The target is the Holliday junction resolvase RusA-like endonuclease from Microbacteriaceae.

Target sequence: MTLLNEQHQTPGGEFVTVLHFDYPRPPVTANQRLHWAHKAKLTRSVRDATAKLAHRIPELGKCRVELTWFVTTKARRDADNIVPTLKAMCDGLVDAGVVTDDTPDLMVKVMPVIEYVKGGIAHMELRIEKIE

Starting minibinder sequence: QNFFPYGYMVTIAEAVPKDKPPEPGKMFEVTFFLPRDGKVEEKVLTVPADATFADKYAIGEANF

Folding the sequences together gives this model.
């Protein structure tokens, strides 16, 4: 099965993949008060979902990843709280073979972003960019 | 099990540069991953390059 770069190849041979998650809220947060087993289950679920969604991404060698949470209200939200969701997603990218490990020399993780979208749908996007 | 707060998982994997807006009228082939009957169904659909997430979500719902 041919991967995404054949669908939307850009000039110069670089490509960026965006995985869209129907997660109106982060499944795993730093501030949630859940039993450890339940948190582990949610973390595994995010990891496995990401690996499935990423199966069309070729091995990139090195990548930059950025998680964005799109929100429809302006309530105060701290980006630090969604880092556990990003971690689970990065583990999923490794599981799918996008990079061989999530160490800093292979995966540059940008601090998660929270973006307000008036009149849209709350969700999350993981942007994965091949880098040199 | 996947986490599906709305009963659907709409995923759009597209290879576009972050800093470049798409040309008006350009169409992309986008892969949708949607839950169906306890499994995740995968379809490639054509969407406008400037489609919002809400537009893509509606396209996914109309085609599954």
């Amino acid at each position: 099965m041919t991967l995404l770069n054949e669908q939307h190849q850009t000039p110069g041979g670089e490509f960026v993949t965006v995985l869209h998650f129907d997660y109106p809220r982060p499944p795993v947060t730093a501030n949630q008060r859940l039993h450890w087993a339940h948190k582990a289950k949610l973390t595994r679920s995010v990891r496995d979902a990401t690996a499935k969604l990423a199966h069309r991404i070729p091995e990139l060698g090195k990548c930059r990843v950025e998680l964005t949470w799109f929100v429809t209200t302006k309530a105060r939200r701290d980006a630090d709280n969604i880092v556990p969701t990003l971690k689970a997603m990065c583990d999923g990218l490794v599981d799918a073979g996008v990079v061989t490990d999530d160490t800093p020399d292979l995966m540059v993780k940008v601090m998660p972003v929270i973006e307000y979208v008036k009149g849209g749908i709350a969700h999350m996007e993981l942007r994965i960019e091949k880098i040199e | 099990q996947n986490f599906f707060p709305y009963g659907y998982m709409v995923t759009i994997a597209e290879a576009v540069p972050k800093d470049k807006p798409p040309e008006p009228g350009k169409m992309f082939e986008v892969t949708f991953f949607l839950p169906r009957d306890g499994k995740v169904e995968e379809k490639v659909l054509t969407v406008p390059a400037d489609a919002t997430f809400a537009d893509k979500y509606a396209i996914g719902e109309a085609n599954f």

All structures and effects on binding described here are computed, not measured.

The first candidate, T11->N, is predicted to engage the target more strongly than the starting design. On the binder's first strand, T11 lies against target L19, H20 and L53 and hydrogen bonds to the H20 backbone. N11 keeps the L53 contact but bonds to the backbone of target D22, and the pose shifts. Its longer polar side chain may reach a better-placed partner. This candidate becomes the template, the best design so far, on which further changes are made.

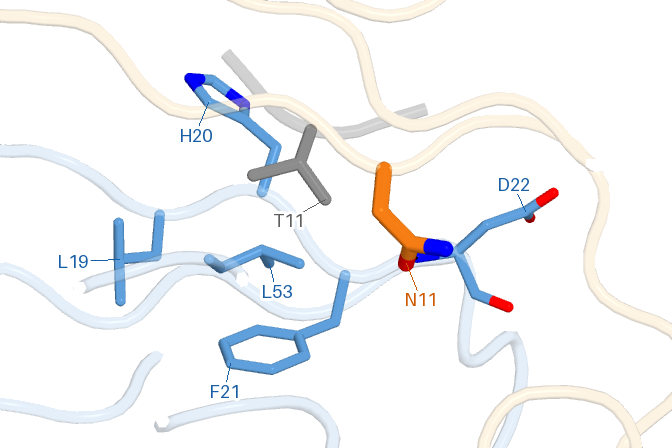
T11->N beside target L19, H20, D22 and L53, with the old side chain in gray, the new one in orange and target residues in blue. In every panel, a dashed line is a polar contact in that particular model; the text goes by what most predictions agree on, which may be fewer bonds.

With K18->Q/T31->Y, predicted affinity worsens sharply. In the template, binder K18 forms a salt bridge with target E129, while T31 on the second strand only grazes target H8 and R56. The candidate cannot be placed reliably on the target, so its contacts are unknown. Either the lost charge or the added bulk could be responsible.

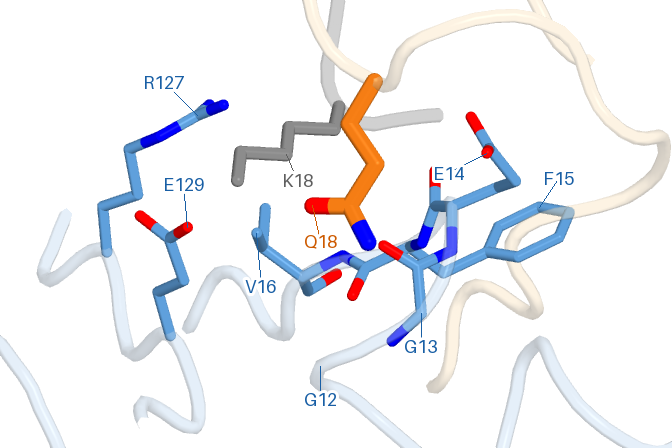
K18->Q, overlaid on the template's pose, near target E14, V16 and E129.

T31->S/F53->Y is expected to bind much more tightly than the template. The small S31 gains a hydrogen bond to target R56, while Y53 on the binder's helix keeps the phenylalanine's contacts with target H20, I121 and H123. Binder E29 also picks up contacts with target T2 and L4. The serine's new bond is a plausible contributor, but the two changes cannot be credited separately. Both are carried forward.

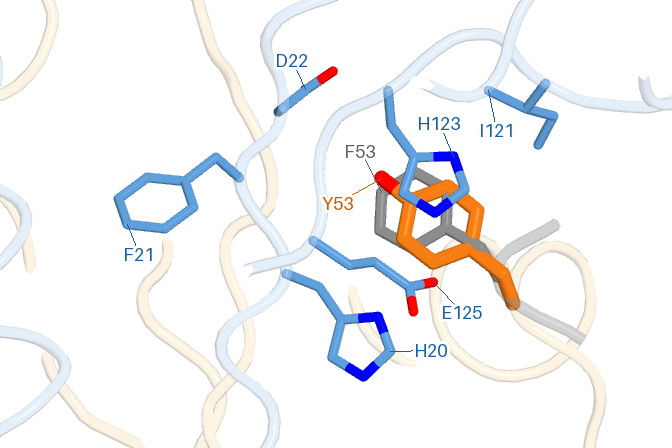
F53->Y among target H20, I121 and H123.

The V16->H/F28->H candidate is predicted to engage the target less strongly than the template. Binder position 16 keeps its backbone hydrogen bond with target V16, whereas H28 gives up the phenylalanine's packing against target T2 and Q7. Binder A15 also loses its hold on Q7. The cost may come from these losses or from placing a larger, polar ring on the first strand.

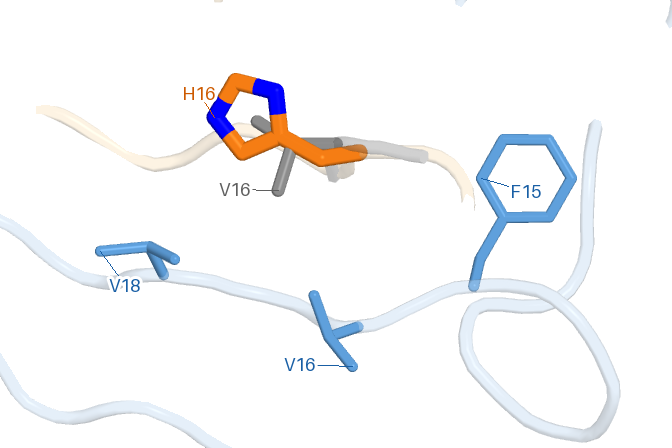
V16->H near target F15, V16 and V18.

For Y8->F/E14->W, computed affinity falls steeply. Binder E14 hydrogen bonds to target H20 and rests against it; tryptophan does neither, retaining only the backbone pairing with target V18. Binder position 8 moves from target P24 to D22, and the pose shifts. Losing the polar partner for H20 is a likely factor, though the change at position 8 may also matter.

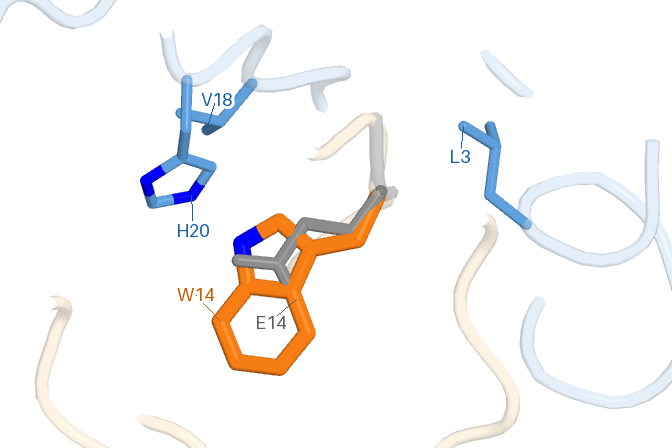
E14->W beside target L3, V18 and H20.

N11->I/F28->K is expected to bind more loosely than the template. I11 still touches target L53, but its hydrocarbon side chain cannot make the asparagine's hydrogen bond to the target D22 backbone. K28 loses the contacts with target T2 and Q7. The result is consistent with a preference for asparagine at position 11, without isolating it.

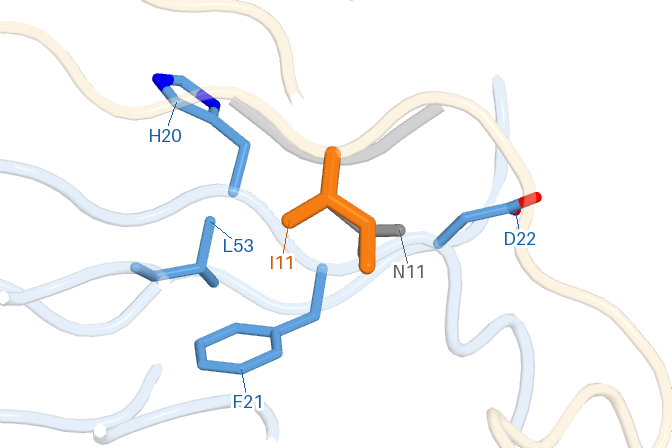
N11->I beside target D22 and L53.

The D19->S candidate is modelled as engaging the target less strongly than the template. D19, in the loop after the binder's first strand, forms a salt bridge with target R127. Serine is shorter and uncharged and finds no lasting partner. Because this is a single change, it suggests that the charge pair helps hold the loop against the target.

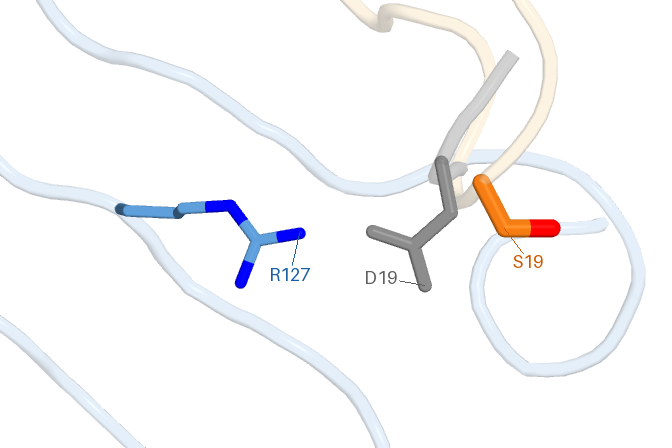
D19->S near target R127.

With N11->A/I12->F, predicted affinity drops by a large margin. A11 stays against target L53 but lacks the bond to the target D22 backbone. F12 makes the same backbone pairing and packing with target H20 as isoleucine, so its ring adds no new partner. Removal of the asparagine's amide again accompanies a poorer result, although the bulk at position 12 may share the blame.

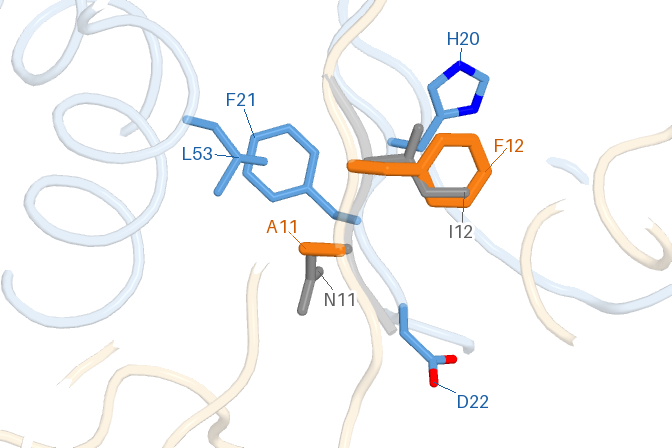
N11->A/I12->F beside target H20, F21, D22 and L53.

K18->R/D19->W is expected to bind far more loosely than the template. R18 preserves the lysine's salt bridge with target E129 and its backbone bond with target E14. W19 loses the salt bridge with target R127 and makes no stable contact in its place. This agrees with the serine result, and the greater penalty may reflect an unpartnered aromatic ring, the arginine, or both.

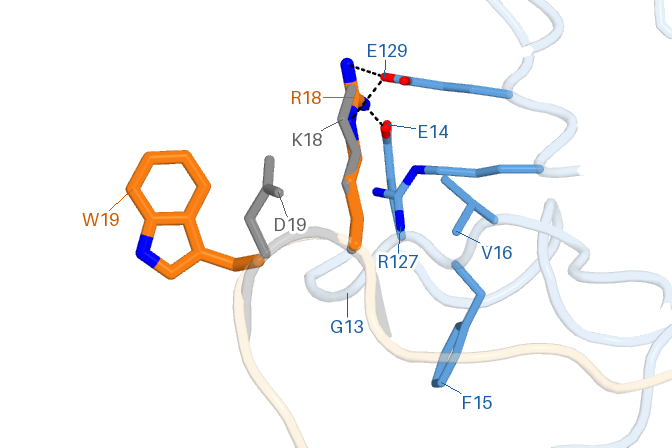
K18->R/D19->W near target E14, V16, R127 and E129.

The K18->R/S31->W candidate is predicted to engage the target much less strongly than the template. R18 again keeps the bridge to target E129, and adds a hydrogen bond to the target G13 backbone. W31 leans against target R56 where serine hydrogen bonded to it. Together with the earlier tyrosine, this suggests that large rings suit position 31 poorly, but each comes paired with a change at K18.

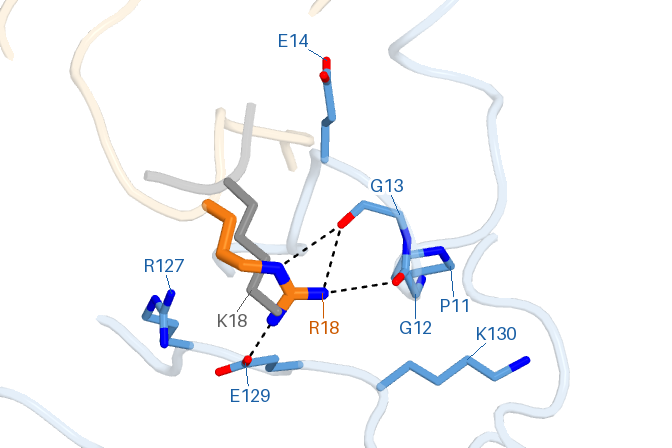
K18->R near target G13, E14, R127 and E129.

For F28->P, computed affinity is about maintained. Proline gives up the packing against target T2 and Q7, and neighbouring binder residues K26 and M27 lose their hydrogen bonds with T2. These contacts near the target's N-terminus therefore seem dispensable, which points to V16->H and N11->I as the likelier causes of the earlier declines involving position 28. The template keeps F28.

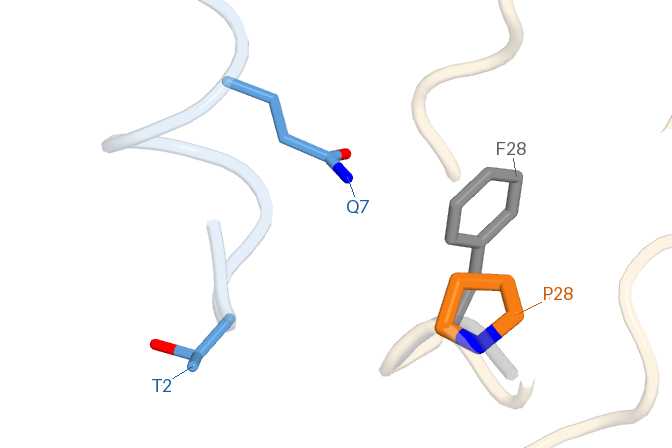
F28->P near target T2 and Q7.

K18->I/V44->M is expected to bind much more loosely than the template. I18 lies along target G13 through V16 and keeps the backbone bond with target E14, but cannot form the salt bridge with E129. On the binder's third strand, M44 loses the valine's packing against target L4 and only brushes L3 and R56. Nonpolar contact may be a poor substitute for the charge pair, though either change could account for the result.

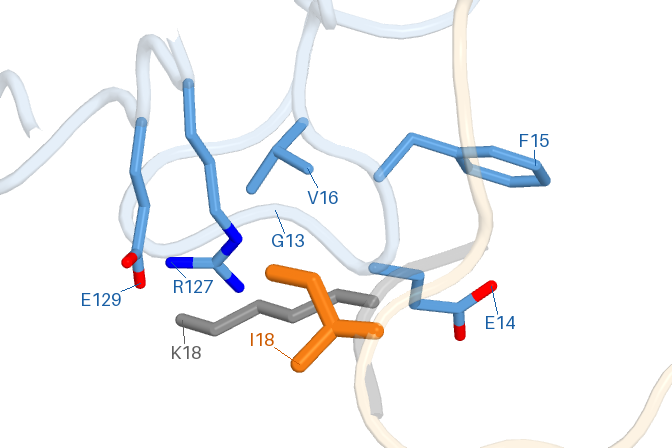
K18->I beside target G13, E14, F15, V16 and E129.

The A54->L/K56->R candidate is predicted to engage the target far less strongly than the template. Both positions lie on the binder's helix. L54 makes fuller contact with target I121 than alanine does, and R56, like lysine, hardly reaches target H20. These local contacts do not explain the decline. Hydrogen bonds to target D22, Q7 and T2 are lost elsewhere, so the effect may be indirect.

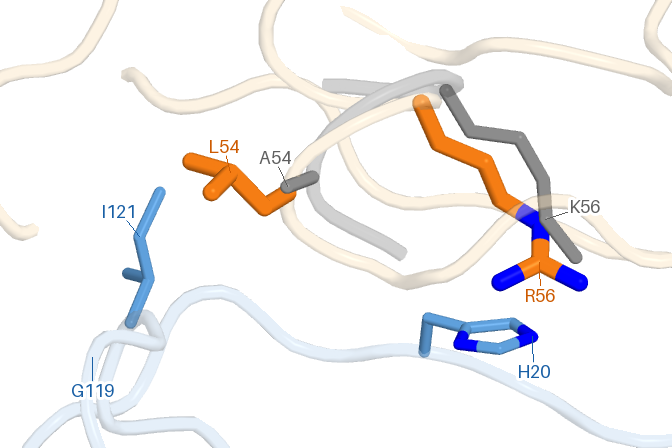
A54->L/K56->R near target H20, G119 and I121.

With V16->M, modelled affinity worsens greatly. The binder's valine pairs through its backbone with target V16, whereas methionine only skims that residue. The pose shifts, and binder E14 loses its hydrogen bond to target H20. A long, flexible side chain here may disturb the alignment of the paired strands.

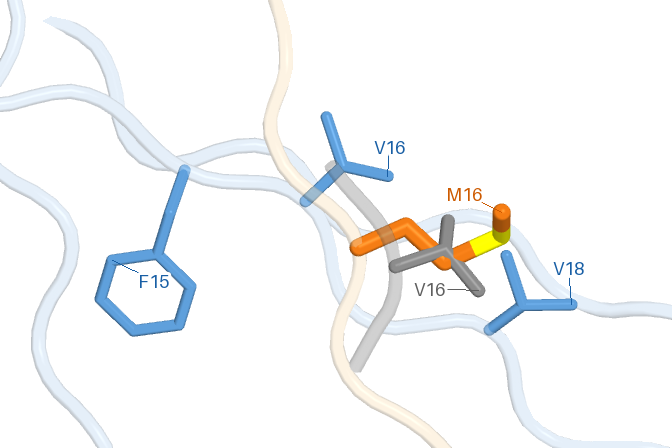
V16->M beside target F15, V16 and V18.

V16->M/Y57->R is expected to bind more loosely than the template. This time M16 retains the backbone bond with target V16 and also contacts target V18. On the helix, R57 forms a salt bridge with target D22, replacing the tyrosine's hydrogen bond to D22 and its packing against D22 and I121. The penalty is smaller than for methionine alone, so the arginine may partly compensate, though it is not tested by itself.

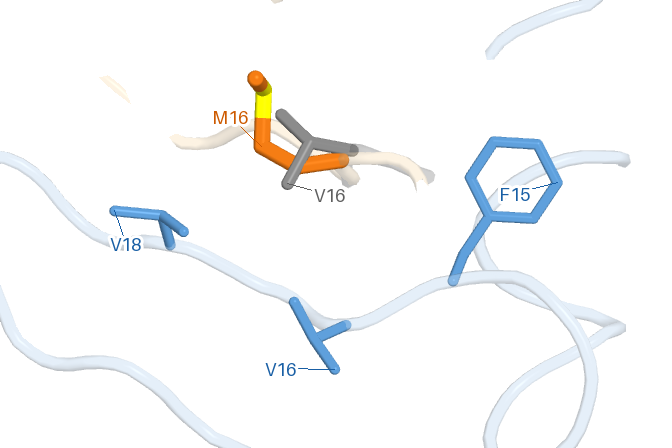
V16->M in the V16->M/Y57->R candidate, beside target F15, V16 and V18.

The F28->K/P35->F candidate is predicted to engage the target more strongly than the template. P35, on the binder's second strand, has no persistent contact, whereas F35 settles against A49 and L53 on a target helix. K28 again loses the contacts with target T2 and Q7. Covering the helix's nonpolar surface with an aromatic ring is the likelier source of the gain, although F35 is not tested alone. Both changes enter the template.

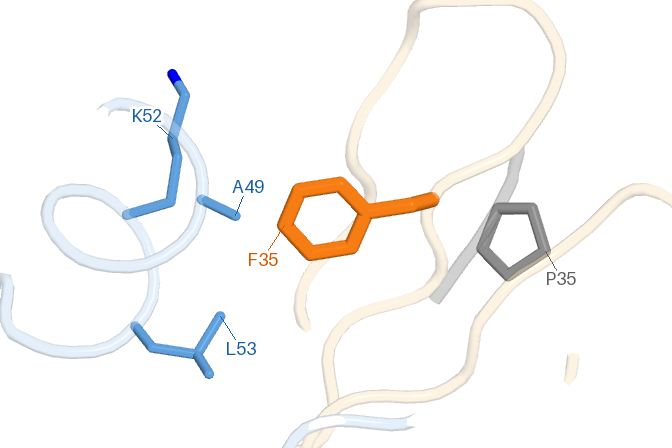
P35->F beside target A49, K52 and L53, with the previous binder overlaid on the new pose.

For V16->A, predicted affinity is essentially unchanged. Alanine keeps the backbone bond with target V16 and loses the valine's contact with target V18. Considered with histidine and methionine, this suggests that the position needs its backbone pairing and a compact side chain more than it needs packing. The template keeps valine.

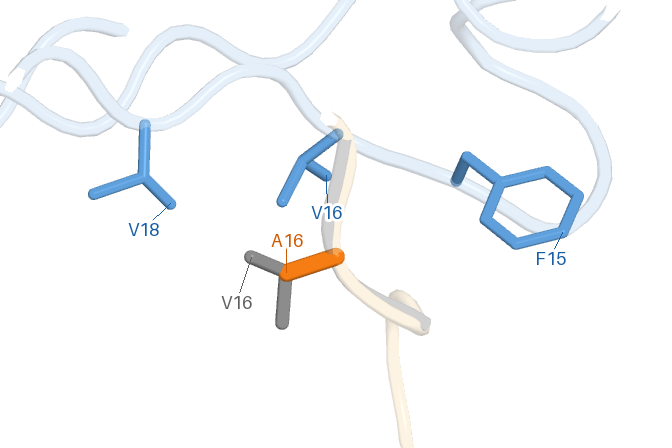
V16->A beside target F15, V16 and V18.

The best design overall carries T11->N/F28->K/T31->S/P35->F/F53->Y. It is predicted to bind far more strongly than the starting design, and its interface is modelled with confidence.

Final sequence: QNFFPYGYMVNIAEAVPKDKPPEPGKMKEVSFFLFRDGKVEEKVLTVPADATYADKYAIGEANF

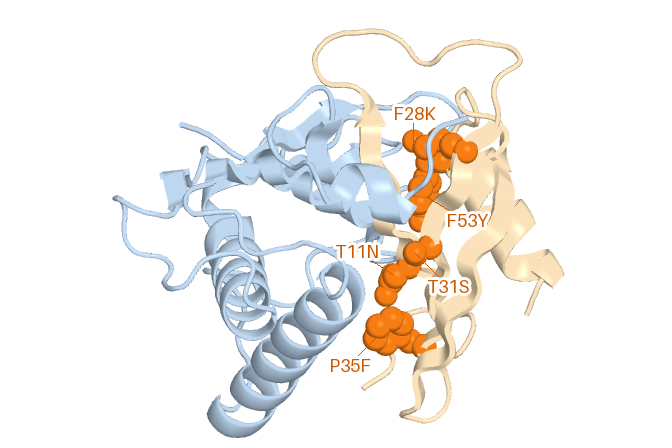
The final complex, with the target in pale blue, the binder in pale orange and side chains that differ from the start as orange spheres.

The predictions favor a binder whose first strand and following loop pair with the target backbone from E14 to D22. Along that stretch, they favor asparagine at binder position 11 to reach the target D22 backbone, glutamate at 14 to bond with target H20, and a compact valine or alanine at 16. In the loop, they favor lysine at 18 opposite target E129, though it is never changed alone, and aspartate at 19, though its bridge to target R127 is not among the final design's contacts.

Around this core, the favored design places aromatic rings at binder positions 33 and 35 against the target helix around L53, and another at position 53 against target H20, I121 and H123. Binder E42 pairs with target R56, binder Y57 bonds to target D22, and position 31 is small and polar. Position 28 appears tolerant. The predictions disfavor methionine at 16 and loss of the charge at 19. Less certainly, because the changes come in pairs, they also disfavor nonpolar residues at 11 or 18, large rings at 12, 14 or 31, and added bulk at 54 and 56.